Side-chain replacements in a minibinder for R-spondin-2

A phenylalanine on one strand of R-spondin-2, a secreted enhancer of Wnt signalling, offers its ring to a helical, 70-residue minibinder. All structures and binding effects here come from calculation and await testing at the bench.

Target sequence: EVVPHNCTLVSVSVGWLDYCSSCVRCSGDNGCSTCQKKLFLLIWREGIRQYGACVHSCPPGYFGVRGQEVNRCTKCKTSYCETCFSKDFCMRCKEGFYLFKGKCLISCPEGTAPDQQQRECFEEWGVSLWSEWSRCSRKRQTCGYKWGTESRTRQVMKAPVEEKLPCPVLTESRKCRMKKRCPG

Starting binder: SEDDKLYRKFMKMVRKFLKSGDEDIIYEFHQEVGGENLDYEEFKKQMKEYIKRYKKYRKRFGLDDDDDDN

Predicted structure:
């Protein structure tokens, strides 16, 4: 089997060195079958043999389940899931997929939009276009001061499915330069 | 459904944590969804990582916390 250039040499003799660390019951044939209390047993196959090793954190695609006698890494069952906290609730999807309500989708449902960086479908507020900026004003006047404030608004046109989500910004204000001299 | 119910509880936790930063909120959610079966430190790490991503989303759309409506 071809390995990456950065592979370290692995001792041929051993389940002892790599698989028995932090293990309560270990064998040379199958590695660990029981880990120390706070660690998780990760089980895998190589050819016809099953192996176990103890890990502090389960690898991608698994989550840790604490049992009465044995803690184990358990596979996330949600398709295309990289990280989950339970078999059916995904927290982060593999590249190319988007998280939506604990599941991983290749495209986002209507009313949501994919965020490639976050790998998630976020609900969109449907908002109108911004109004035009108001006249620059200060103290209810459009002249007589060097600086004033102008503002613009927009309206919610469509609420997201989750009605308790934070509202988008509906009003925006900025400083603006006014006419110093009021006309007569 | 049960999936929708869990998602609503999860998002309630996320929004509460964003308002206060109080890690006890994450602990309470952990206890609610099966705390004895889940390692808390790893759970907390995953929740904080999700909340960080959610904060970036909110920032991009200009969605600020609102004290009078959560």
């Amino acid at each position: 089997e071809v390995v990456p250039h950065n592979c370290t040499l692995v001792s041929v003799s051993v389940g002892w060195l790599d698989y028995c660390s932090s293990c309560v019951r270990c064998s040379g044939d199958n590695g660990c079958s029981t880990c120390q209390k706070k660690l998780f047993l990760l089980i895998w196959r190589e050819g016809i043999r099953q192996y176990g090793a103890c890990v502090h954190s389960c690898p991608p695609g698994y989550f840790g389940v604490r049992g009465q006698e044995v803690n184990r890494c358990t596979k996330c069952k949600t398709s295309y899931c990289e990280t989950c906290f339970s078999k059916d609730f995904c927290m982060r999807c593999k590249e190319g997929f988007y998280l939506f309500k604990g599941k991983c989708l290749i495209s986002c449902p209507e009313g949501t939009a994919p965020d490639q960086q976050q790998r998630e479908c976020f609900e969109e507020w449907g908002v109108s276009l911004w109004s035009e900026w108001s006249r620059c004003s200060r103290k209810r006047q459009t002249c007589g001061y060097k600086w004033g404030t102008e503002s613009r608004t927009r309206q919610v046109m469509k609420a997201p499915v989750e009605e308790k989500l934070p509202c988008p910004v509906l009003t925006e204000s900025r400083k603006c330069r006014m006419k110093k001299r009021c006309p007569g | 459904s049960e999936d929708d119910k869990l998602y609503r509880k999860f998002m309630k936790m996320v929004r509460k944590f964003l308002k206060s930063g109080d890690e006890d909120i994450i602990y309470e959610f952990h206890q609610e969804v099966g705390g004895e079966n889940l390692d808390y430190e790893e759970f907390k790490k995953q929740m904080k990582e999700y909340i960080k991503r959610y904060k970036k989303y909110r920032k991009r759309f200009g969605l600020d916390d609102d004290d009078d409506d959560n």

That ring is F85, which forms a hydrophobic patch with the target's F89 and M91. Every replacement is made in the binder and judged against the baseline, the best design so far.

Variant 1. E to Q at position 42, in helix 3, replaces a carboxylate hydrogen-bonded to target S57. It comes out ahead in the prediction and becomes the baseline. Q42 rests against target S57 and C58 and hydrogen-bonds to the C58 backbone, while binder D39 gains a backbone bond to target G64. The amide probably suits this loop because it can donate hydrogen bonds as well as accept them.

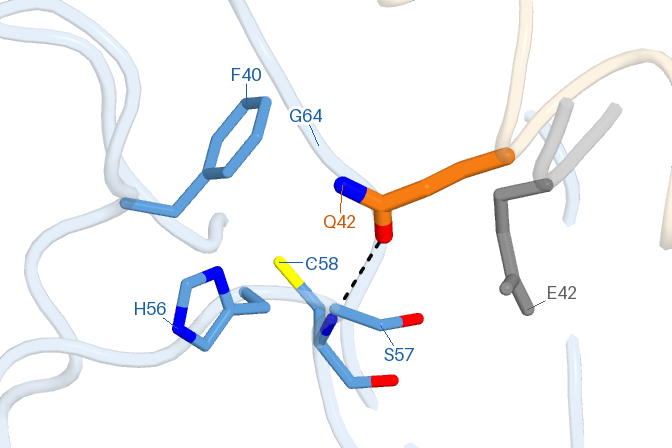
E to Q at position 42 near target S57, C58 and G64, with the old side chain gray, the new one orange and target residues blue. These views use one predicted model apiece and draw its polar contacts as dashes; the description keeps to bonds found in a majority of the models.

Variant 2. Y to H at position 50 changes a helix 3 ring that lies against target M91 and E120 and hydrogen-bonds to the latter. The calculation strongly disfavors it. H50 keeps the bond and the M91 contact but stops packing against E120, suggesting that the larger ring matters.

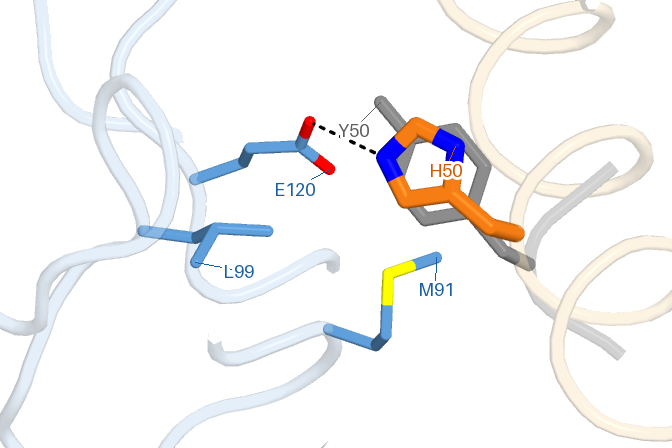
Y to H at position 50, with target M91, L99 and E120.

Variant 3. L to N at position 6, in helix 1, accompanies L to V at loop position 38. The leucines touch target F89 and F63, respectively. The pair is expected to hurt. Both contacts persist, though a polar amide and a shorter branch may cover these rings less well.

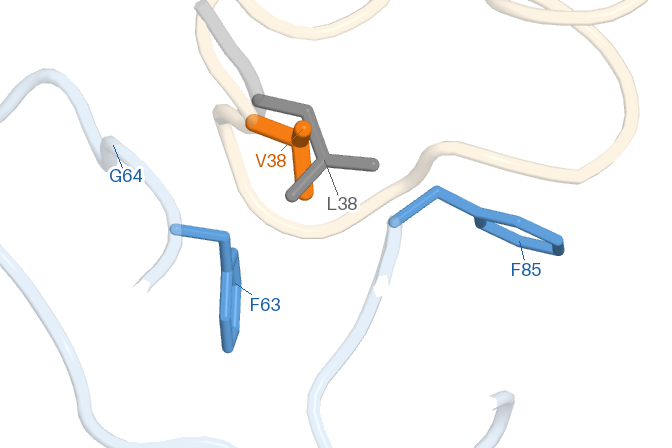
L to V at position 38, with target F63, G64 and F85.

Variant 4. L to Q at position 38, against target F63, comes with M to W at position 47, where helix 3 meets target F85 and M91. This falls far behind in the prediction. Q38 still touches F63 and adds a bond to the F85 backbone, but W47 contacts only F85. Either polarity at 38 or bulk at 47 could be responsible.

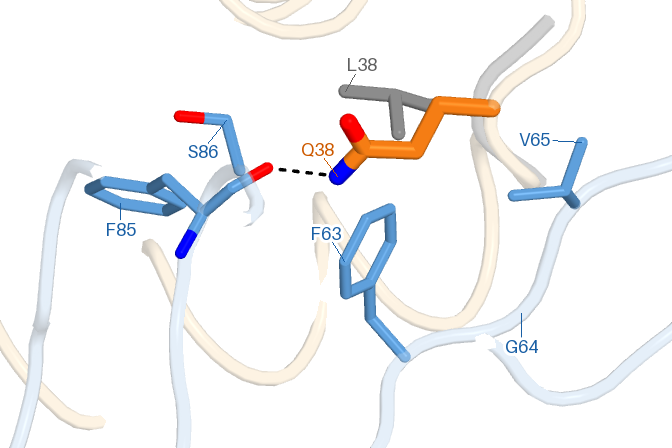
L to Q at position 38, with target F63, G64, V65 and F85.

Variant 5. Y to L at position 7 alters a helix 1 contact with target F89 and K101. It is expected to hurt badly. L7 reaches both, but binder D4 loses its salt bridge to K101, and binder Q42 and Y54 lose contacts too. A broad aromatic face may seat the helix better.

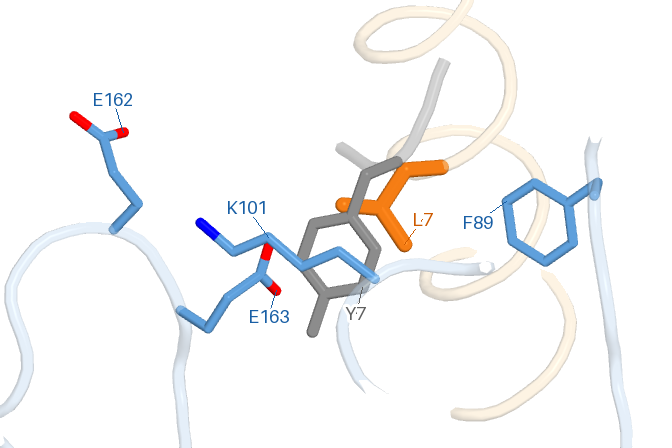
Y to L at position 7, with target F89 and K101.

Variant 6. N to T at loop position 37, backbone-bonded to target R66, joins Y to E at position 54, where helix 3 lies against target F122. The calculation disfavors the combination. T37 preserves the backbone bond, whereas E54 gives up F122 and brings negative charge near target E120, plausibly the greater cost.

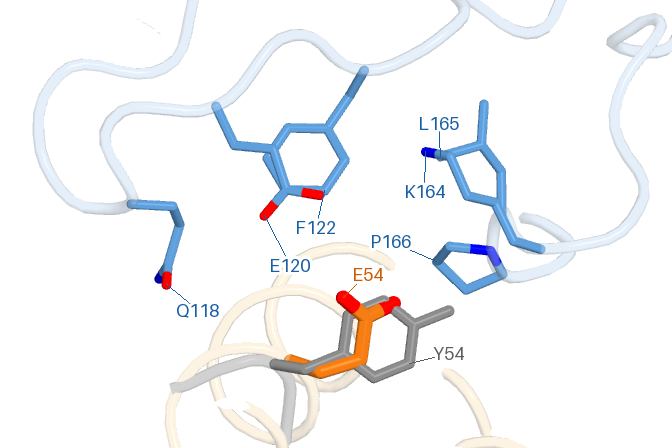
Y to E at position 54, with target Q118, E120 and F122.

Variant 7. R to K at position 60, late in helix 3, changes a salt-bridge partner of target D115 that also bonds to and touches Q117. The prediction is essentially level, so R60 stays. K60 keeps only the salt bridge, suggesting that the Q117 contacts are dispensable.

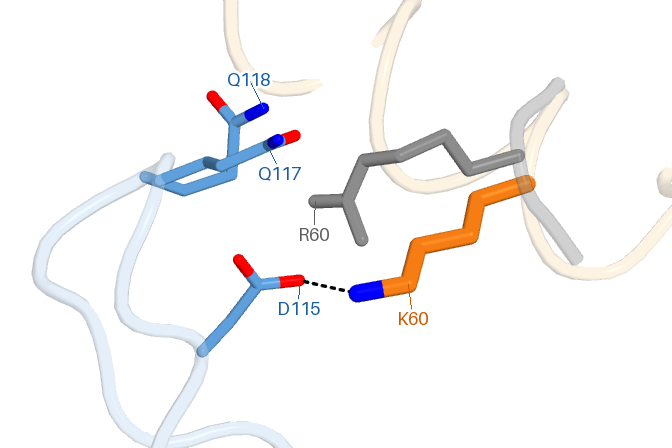
R to K at position 60, with target D115, Q117 and Q118.

Variant 8. N to E at position 37, backbone-paired with target R66, comes with F to I at position 43, a helix 3 contact of target F85. The variant comes out behind in the prediction. The backbone pairing survives, but I43 only grazes F85. Lost ring packing is a likely cause, though the pair does not isolate it.

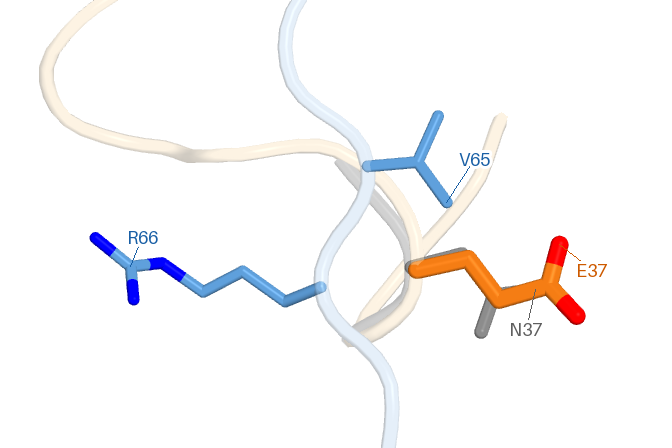
N to E at position 37, with target V65 and R66.

Variant 9. Q to L at position 46 and M to F at position 47 change neighbors in helix 3. Q46 brushes target T83, C84 and M91, and M47 sits against F85 and M91. The calculation heavily disfavors this. L46 settles against T83 and F85, but F47 has no lasting target contact. As in variant 4, a rigid ring may fit poorly where flexible methionine does well.

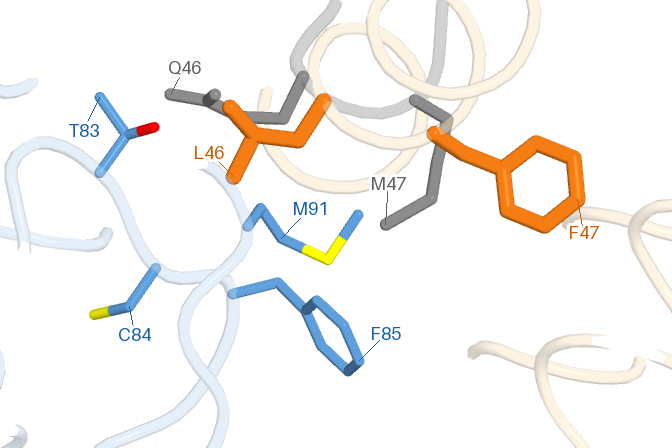
Q to L at position 46 and M to F at position 47, with target T83, C84, F85 and M91.

Variant 10. Q to L at position 42 replaces the amide bonded to target C58. Alongside it, R to Y at position 53 replaces a helix 3 residue that bonds to target M91 and Q118 and lies against the like-charged R92. Together they are expected to hurt. L42 touches target F40, C58 and F63, and Y53 merely skims Q118. The added nonpolar contact apparently does not repay the lost hydrogen bonds.

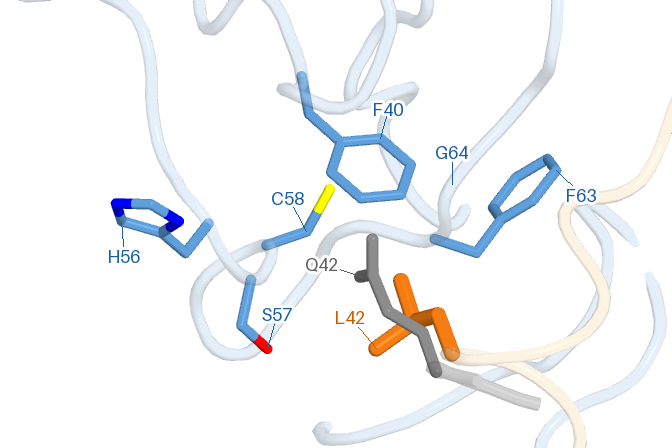
Q to L at position 42, with target F40, S57, C58 and F63.

Variant 11. F to I at position 29 changes the ring that helix 2 sets against target F85. The prediction puts it far behind. I29 makes no persistent target contact, and binder Q42 and Y50 lose hydrogen bonds. The ring's reach probably helps seat the wider interface.

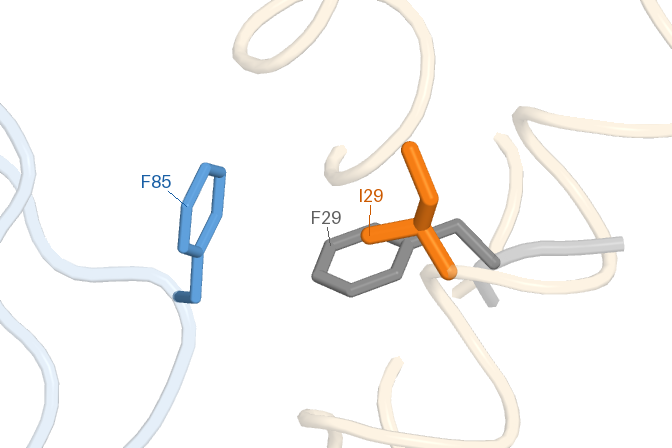
F to I at position 29, with target F85.

Variant 12. F to V at position 43 alters another contact with target F85. The calculation disfavors it. V43 scarcely reaches the ring, like I43 earlier, and this lone replacement suggests that short, branched side chains underfill the space.

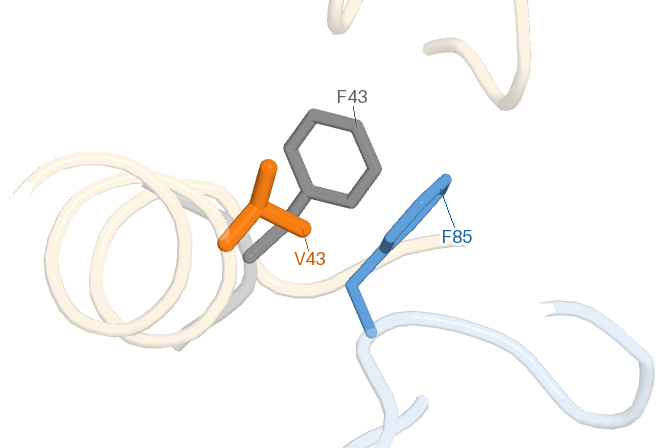
F to V at position 43, with target F85.

Variant 13. E to D at position 36 shortens a loop residue in faint contact with target R66. The predicted effect is negligible, and the baseline stands. D36 is just as peripheral.

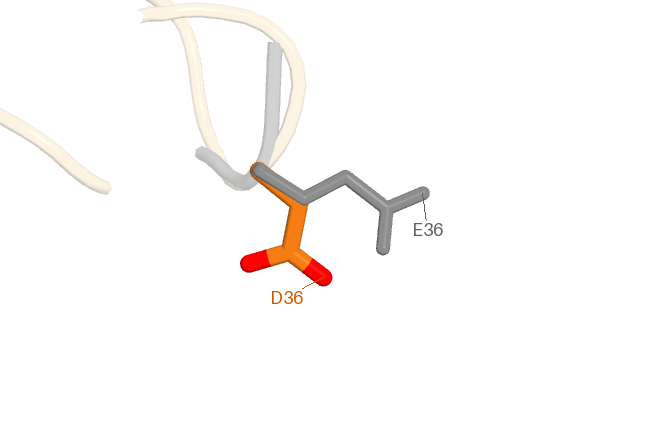
E to D at position 36, with no target residue near enough to draw.

Variant 14. Q to V at position 46, lightly touching target T83, C84 and M91, accompanies R to H at position 53, beside target M91, R92 and Q118. The calculation finds little difference, and neither is kept. V46 packs against T83 and M91, while H53 retains only the backbone bond to Q118. Both positions may be tolerant, or gains may offset losses.

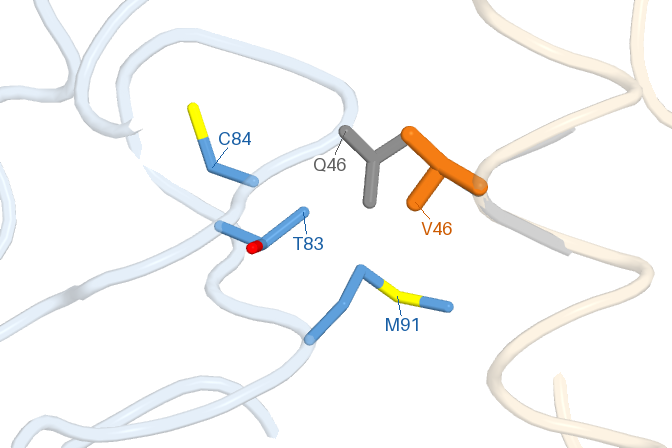
Q to V at position 46, with target T83, C84 and M91.

Variant 15. R to K at position 15, in helix 1, replaces a salt-bridge partner of target E162. It ties with the baseline in the prediction and is set aside. K15 holds no regular target contact, so that bridge seems to contribute little.

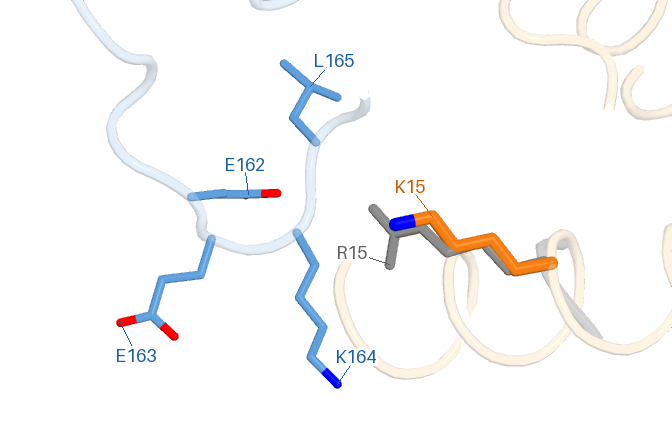
R to K at position 15, with target E162, E163 and K164.

Variant 16. R to H at position 8, in helix 1 and without a stable target contact, joins E to K at position 36, at the fringe of target R66. No appreciable change is expected, and the baseline remains. Neither new residue engages further, which probably explains why even a charge reversal is tolerated.

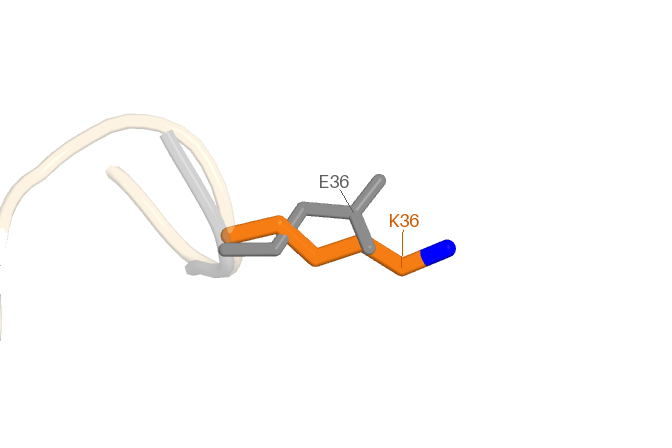
E to K at position 36, with no target residue in drawing range.

Variant 17. Y to W at position 7, against target F89 and K101, comes with R to M at position 15, salt-bridged to target E162. The calculation favors the pair, which becomes the baseline. W7 keeps both contacts and extends to G102, while M15 has no steady partner. The binder shifts, its D3, D4 and Y57 gaining contacts with target K103, K101 and K158, respectively. A benefit from the broader ring would fit variant 5, but the two replacements are not separated here.

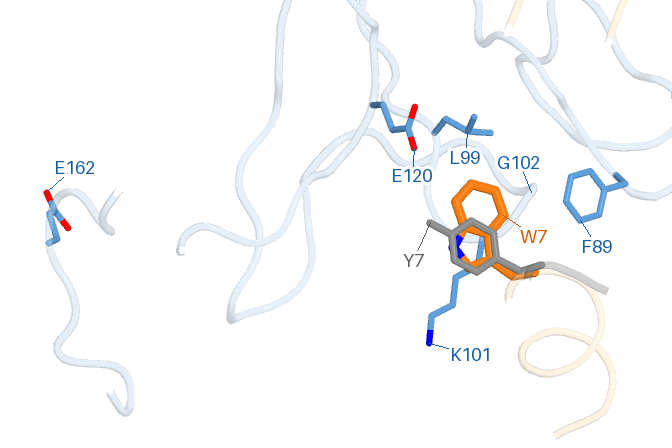
Y to W at position 7, with target F89, K101 and G102.

The best design carries W7, M15 and Q42. It comes out far ahead of the start in the prediction, with a confidently modelled interface.

Final binder: SEDDKLWRKFMKMVMKFLKSGDEDIIYEFHQEVGGENLDYEQFKKQMKEYIKRYKKYRKRFGLDDDDDDN

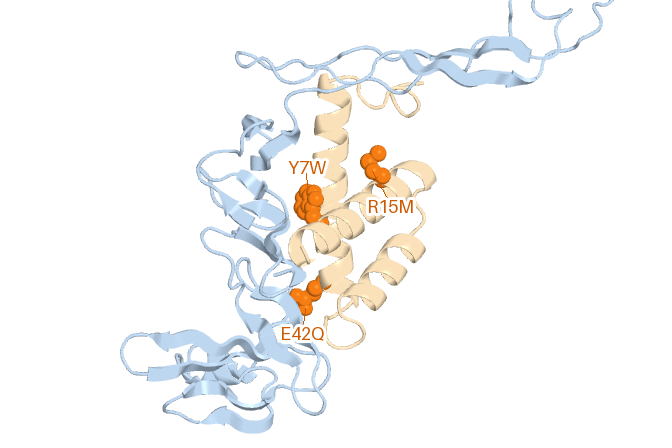
The final complex, with the target pale blue, the binder pale orange and side chains that differ from the start as orange spheres.

The predictions favor aromatic cover for this target: binder F29 and F43 against target F85, a broad ring at 7 against F89 and K101, and tyrosine at 50 against M91 and E120. Near the target's C58 backbone, they prefer a neutral amide at 42. Paired replacements give weaker support for keeping leucine at 6 and 38, flexible methionine at 47 and a ring at 54 against target F122. Either arginine or lysine serves at 60, opposite target D115, and positions 8, 15 and 36 appear permissive.

The calculations argue against smaller side chains at 7, 29, 43 and 50 and, less conclusively, against rings at 47 or negative charge near target E120.